# Nanobody swaps against an Arachis Bet v I/Major latex protein domain-containing protein

The target was a Bet v I/Major latex protein domain-containing protein from Arachis.

Target sequence: MVLSGKLSVEVTVQTPAAKYFNIFITQFHKLQNICERILEGNMHEGDNWHVPHSVKNWTLIVDGKPIKLKEKIEAIDKENKSITYNLFDGDISKNYKVFKFFFQVFEKSDGGATAKFTIEYEKINENVEAPYGFMEFFDKGAKEVDSYLLKA

Starting nanobody, numbered sequentially: DVQLVESGGGLVQAGGSLRLSCAASGFTISSYNLYWGRQAPGKGREWVSGIFRKRGTPAYASSVKGRFTISRDNAKNTLYLQMNNLKPEDTALYYCAREDPNSQYPFDFDYWGQGTQVTVSS

Predicted complex (target, then binder):
Amino acid sequence: MVLSGKLSVEVTVQTPAAKYFNIFITQFHKLQNICERILEGNMHEGDNWHVPHSVKNWTLIVDGKPIKLKEKIEAIDKENKSITYNLFDGDISKNYKVFKFFFQVFEKSDGGATAKFTIEYEKINENVEAPYGFMEFFDKGAKEVDSYLLKA
Amino acid sequence: DVQLVESGGGLVQAGGSLRLSCAASGFTISSYNLYWGRQAPGKGREWVSGIFRKRGTPAYASSVKGRFTISRDNAKNTLYLQMNNLKPEDTALYYCAREDPNSQYPFDFDYWGQGTQVTVSS
């Protein structure tokens, strides 16, 4: 494997899995109001944040600096509480030919959940680093979402 | 006629403070992402801080976080940079810039000012 790779991070959260998953499928636009590292989100194409084919613009802080990218939902699996997103354009296409973000939430016996964030990527060349900065981004963001939901 | 005019620079000793102003005309500052950048002698341009149109959310380069504060006054159409605990490495020409709203990339500016010099003596 020369240019392709996969990175994952798992985050233990106290919010029940169904409630945690639900914010991503009904209130994804609110993440920019909850997460410190999500600076801005708006619609690029379409009018519904939670359907395949609508394209969103995001400005994020990753590795301590602003980046811009586009995102669209590829698939939602409500039964298994998973979502696949394609990330593209902007700072993504500078470094990666392929950049897929897979999100899944698993129930835990103690009433909380495990949120799993996975990036599958293909670099444009060998000089590009794996997207390690996104692992911290997801870890911090997941905990901020959990804190927000526990206060509701 | 879009213009950005910086002021408030000067000579200050290490540990001191300055407040920079960027007076904007020809557009409403709350409708655009705005940045402070700097350029030290013999070096390329470096981003310092940004303020994002939607919520006025600030962001900072790691080298200035905790020392600098970006803000805006929408009524005066003016952007500010409060710089505290200045260090000699903060010596630079400081400019404000407006991000092109159609750009796919951060730091793609369609307008910027002439800048104001900040010199920090050791």

All structures and changes in binding described here were computed predictions, not lab measurements.

## Trial 1: R55G and E99G

Arg55 in CDR2 hydrogen-bonded to target Asn33 and the backbone of Gln32, Ile38 and Leu39, while Glu99 in CDR3 formed a salt bridge with target Lys68. The double glycine variant was predicted to bind far worse than the start, which remained the current lead. No reliable pose emerged. Lost polar contacts or floppier loops could have been responsible.

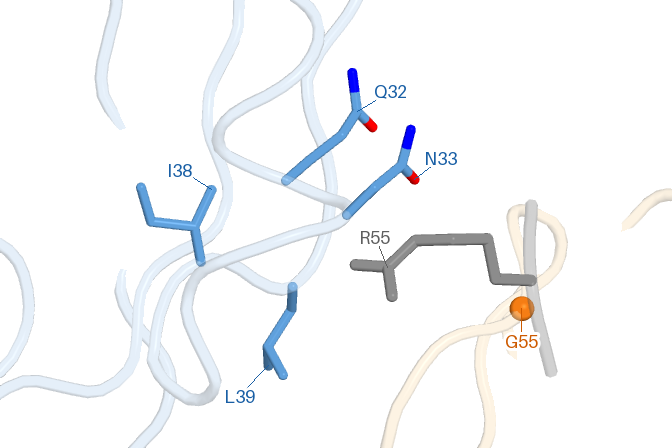
R55G laid onto the earlier pose, with the old side chain gray, the new residue orange and target Gln32, Asn33, Ile38 and Leu39 blue. Dashes in these pictures mark polar contacts in a single prediction; the text counts only contacts that most of the models share.

## Trial 2: Q104I

Gln104 in CDR3 made a hydrogen bond to the backbone of target Gly90. Isoleucine outperformed it in silico, and the swap was kept. Ile104 rested against the same glycine, suggesting that nonpolar packing suited this target loop better than the hydrogen bond had.

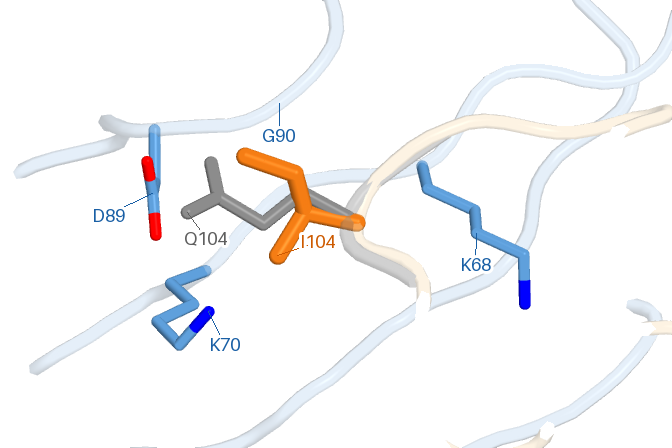
Q104I beside target Lys68, Lys70, Asp89 and Gly90.

## Trial 3: F107W

Phe107 in CDR3 lay against target Pro66. With tryptophan there, the design fell far below the current lead in silico and could not be placed with confidence. The larger ring may not have fitted.

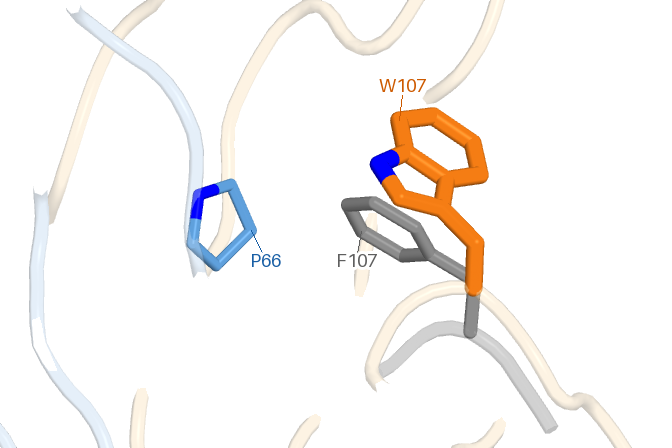
F107W next to target Pro66.

## Trial 4: R53Y and S103W

Arg53 in CDR2 formed a salt bridge with target Glu40, and Ser103 in CDR3 grazed target Lys68. Predicted binding was far worse after these swaps. Without a dependable pose, either the lost charge pair or crowding by tryptophan remained a plausible cause.

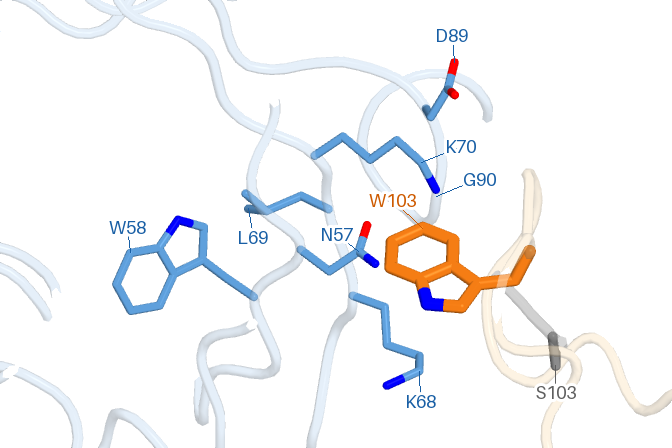
S103W amid target residues including Trp58, Lys68, Lys70 and Asp89.

## Trial 5: I104Y, Y105E and P106Y

Along CDR3, Ile104 touched target Gly90, Tyr105 met Gly90 and Lys94, and Pro106 lay across Pro66, Ile67 and Lys68. The variant heavily underperformed the current lead in silico, and its placement was uncertain. Two new rings and an acid may have reshaped this stretch too much.

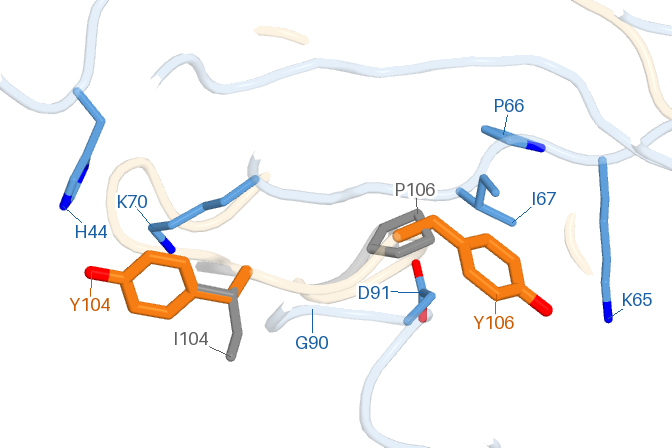
P106Y and I104Y near target Pro66, Ile67, Gly90 and Asp91.

## Trial 6: N33H, A59L and Y105K

The nanobody's Asn33, in CDR1, hydrogen-bonded to target Glu40. Ala59 in CDR2 touched target Leu39, and Tyr105 leaned on target Gly90 and Lys94. This combination was predicted to bind far worse and gave no trustworthy pose. Added bulk at 33 and 59, or a positive charge near target Lys94, could have hurt.

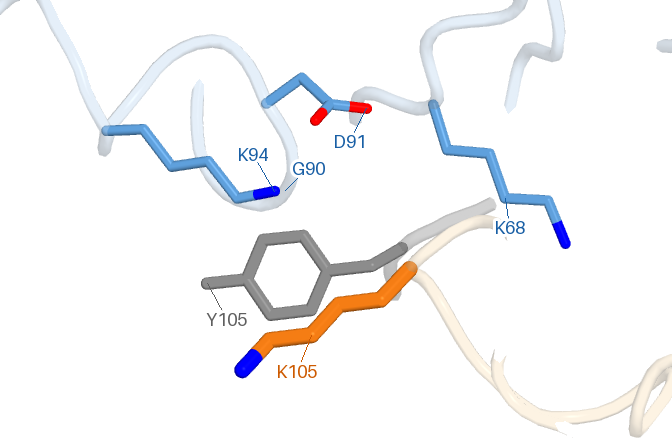
Y105K with target Lys68, Gly90, Asp91 and Lys94.

## Trial 7: F52V, R55S and E99Q

Phe52 in CDR2 covered target Leu39 and Thr59, Arg55 hydrogen-bonded to target Asn33, and Glu99 paired with target Lys68. In silico, the variant underperformed by a wide margin. Its pose was unresolved, perhaps because it gave up an aromatic ring and two interacting charged groups at once.

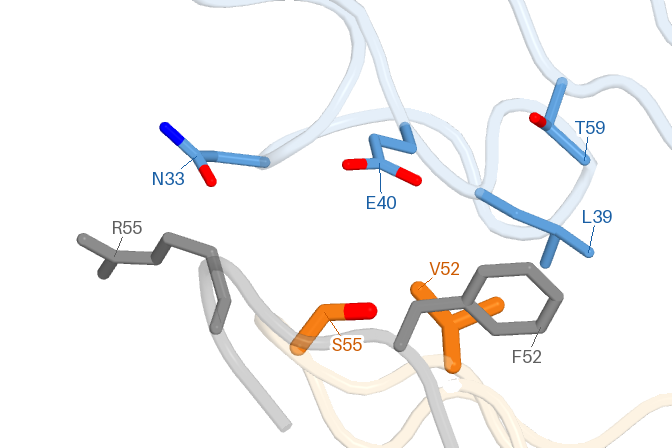
R55S and F52V with target Asn33, Leu39, Glu40 and Thr59.

## Trial 8: D100N and P106A

Asp100 in CDR3 had no consistent target contact, whereas Pro106 sat on the target strand from Pro66 to Lys68. The pair was predicted to bind far better, and both swaps entered the current lead.

Ala106 still touched target Pro66, and its backbone now hydrogen-bonded to target Asp91, which Tyr105 also contacted. Unlike proline, alanine has a backbone NH to donate, which could explain the gain. Asn100 found no steady partner, but removing a negative charge may have contributed too.

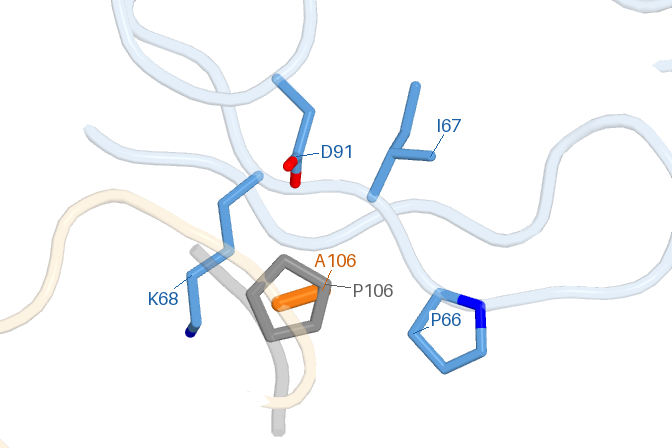
P106A alongside target Pro66, Ile67, Lys68 and Asp91.

## Trial 9: I29L, P58K and F107L

Ile29 in CDR1 made no lasting contact, Pro58 in CDR2 brushed target Leu39, and Phe107 rested on target Pro66. The variant outperformed the current lead in silico, so all three swaps were carried forward.

Leu107 stayed on Pro66, while Leu29 and Lys58 had no regular partners. Framework Trp47 gained packing against target Ile61 and a hydrogen bond to the backbone of Gly64. The smaller leucine may have let the framework settle closer, although it was never tried alone.

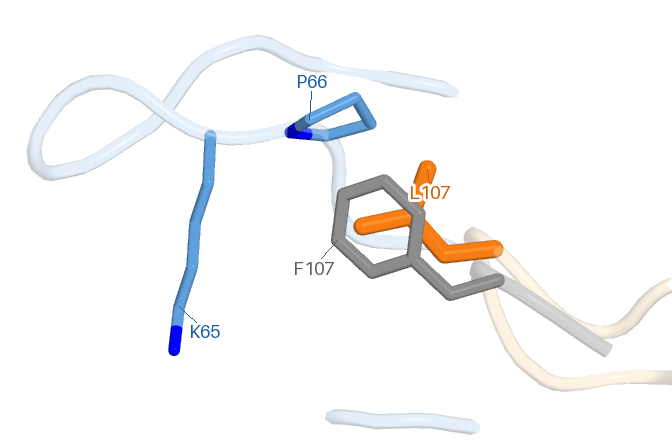
F107L beside target Lys65 and Pro66.

## Trial 10: R55H and Y105R

Arg55 now hydrogen-bonded to target Asn33 and the backbone of Gln32 and Leu39, while Tyr105 covered target Gly90, Asp91 and Lys94. Swapping both made predicted binding worse. His55 only skimmed Gln32. Arg105 kept tyrosine's partners and added a hydrogen bond to the Gly90 backbone, but brought its positive charge close to Lys94. The lost bonds, that repulsion or both probably outweighed the addition.

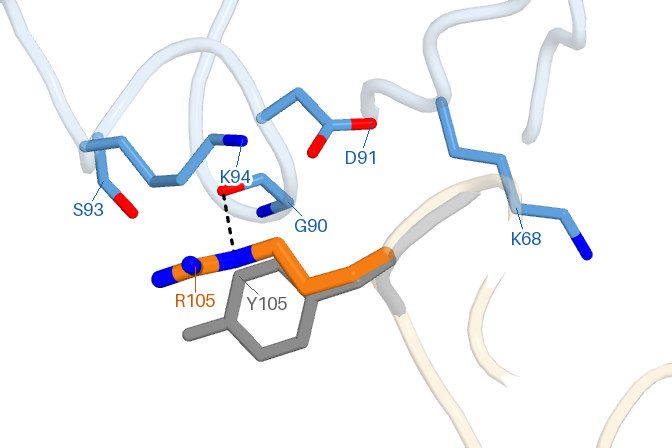
Y105R among target Gly90, Asp91, Ser93 and Lys94.

## Trial 11: R55E, T57I and E99D

Arg55 held its hydrogen bonds around target Gln32, and Thr57 in CDR2 touched target Leu39. Glu99 paired with target Lys68 while lying near the like-charged Glu40. The triple swap underperformed the current lead in silico.

Asp99 kept the salt bridge, Ile57 reached target Glu36 as well as Leu39, and the nanobody's Tyr35 and Lys54 gained contacts. However, Glu55 disengaged, and Trp47 lost target Ile61 and Gly64. Those losses apparently mattered more.

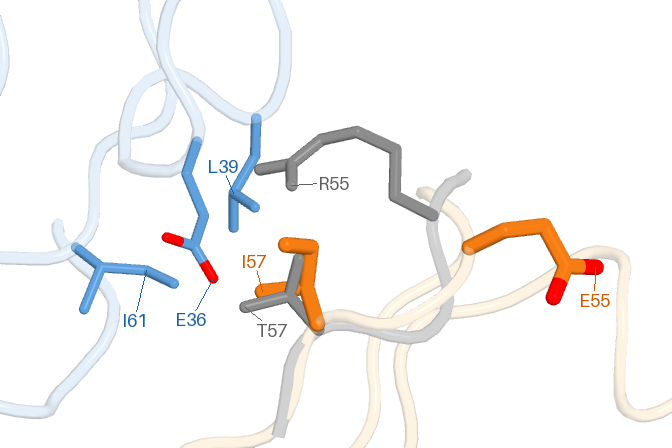
R55E and T57I, with the old binder laid onto the new pose, near target Glu36, Leu39 and Ile61.

## Trial 12: Y105N

Tyr105 lay over target Gly90, Asp91 and Lys94. The asparagine variant was predicted to bind worse. It still touched Gly90 and Lys94, and even hydrogen-bonded to Asp91 and the Gly90 backbone. Tyrosine's broad surface was probably worth more than these bonds, which must compete with water.

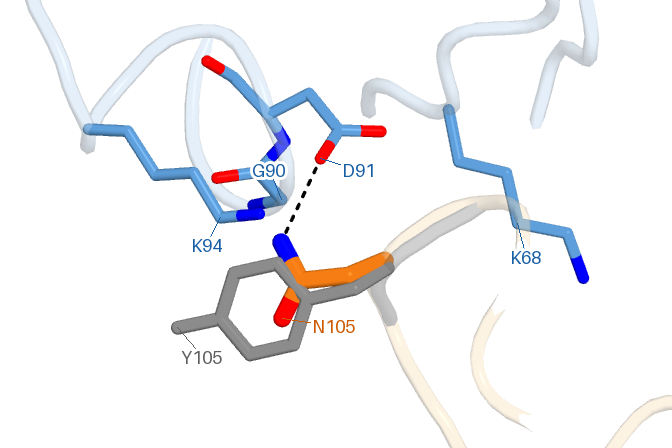
Y105N facing target Lys68, Gly90, Asp91 and Lys94.

## Trial 13: K54Q, R55Q and S103D

Lys54 in CDR2 and Ser103 made only glancing contact with target Asn42 and Lys68, respectively, while Arg55 bonded to target Gln32, Asn33 and Leu39. Computed binding came out far worse than for the current lead.

Gln55 retained only the bond to target Asn33, and Gln54 and Asp103 stayed peripheral. Trp47 also lost its bond to target Gly64, and Phe52 came off target Thr59. Losing arginine's hold on the target backbone likely contributed, though the swaps were not separated.

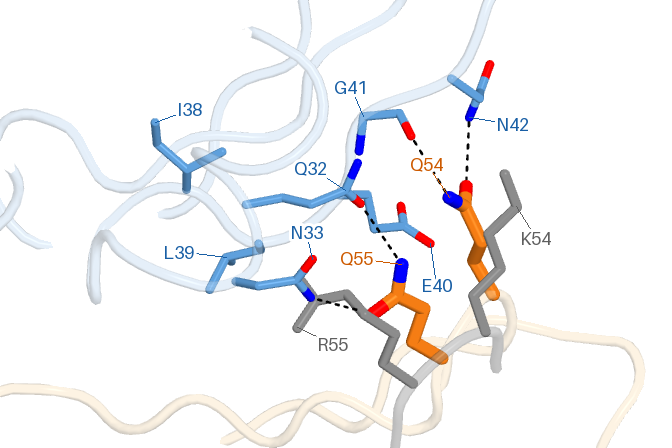
R55Q and K54Q near target Gln32, Asn33, Leu39 and Asn42.

## Trial 14: E99N

Glu99 sat near both an attractive charge, target Lys68, and a repulsive one, target Glu40. Neutral asparagine underperformed it in silico. Asn99 hardly reached Lys68, and although Lys54 and Ala59 gained contacts, Trp47 and Phe52 each lost one. The salt bridge seemed to be worth the nearby repulsion.

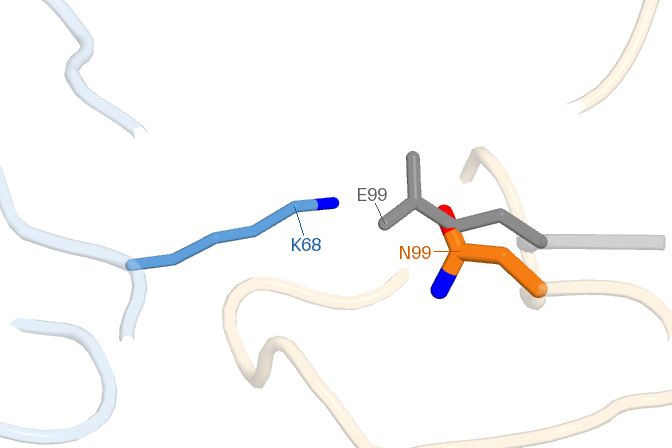
E99N opposite target Lys68.

## Trial 15: N33Q

The nanobody's Asn33 hydrogen-bonded to target Glu40. Lengthening it to glutamine gave worse predicted binding. The bond survived, but Phe52 no longer pressed against target Glu40, nor Arg55 against target Asn33. The extra methylene may have nudged the surfaces apart, a cost apparently not offset by Glu99 now lying farther from Glu40.

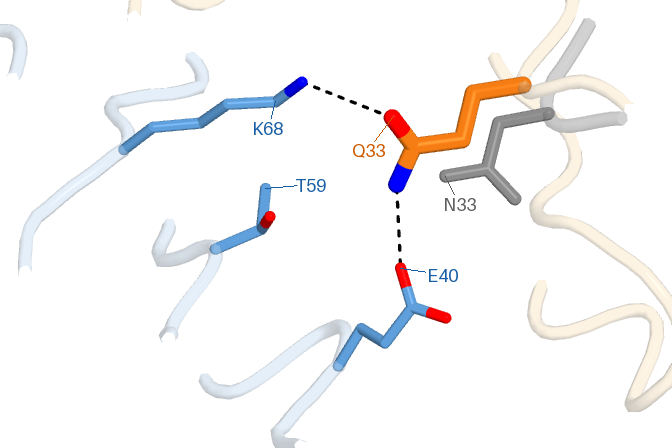
N33Q with target Glu40, Thr59 and Lys68.

## The design with I29L, P58K, D100N, Q104I, P106A and F107L

The best design came from trial 9. It was predicted to bind far better than the start, with a confidently modelled interface.

Final sequence: DVQLVESGGGLVQAGGSLRLSCAASGFTLSSYNLYWGRQAPGKGREWVSGIFRKRGTKAYASSVKGRFTISRDNAKNTLYLQMNNLKPEDTALYYCARENPNSIYALDFDYWGQGTQVTVSS

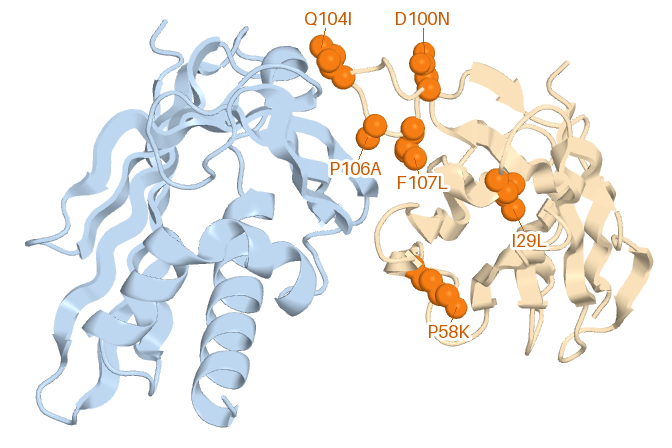
The final complex, with the target pale blue, the nanobody pale orange and the swapped side chains as orange spheres.

## What this target wants from a binder

In CDR1 and CDR2, the predictions favored Arg55 reaching the target backbone, a short Asn33 and positive Arg53 facing target Glu40, and aromatic Phe52 over target Leu39. Of these, only position 33 was changed alone. In the framework, Trp47 against target Ile61 and Pro66 and Lys65 paired with target Glu36 also formed part of the interface, but neither was varied.

In CDR3, they favored an acid at 99 for target Lys68, nonpolar isoleucine at 104 on target Gly90, and tyrosine at 105. Against target Pro66, the best design used alanine at 106, whose backbone could also bond to target Asp91, and leucine at 107, though both arrived with other swaps.

The predictions argued against tryptophan at 107, a longer amide at 33, neutralizing 99, and replacing Arg55 or Tyr105, even when the variant gained new hydrogen bonds.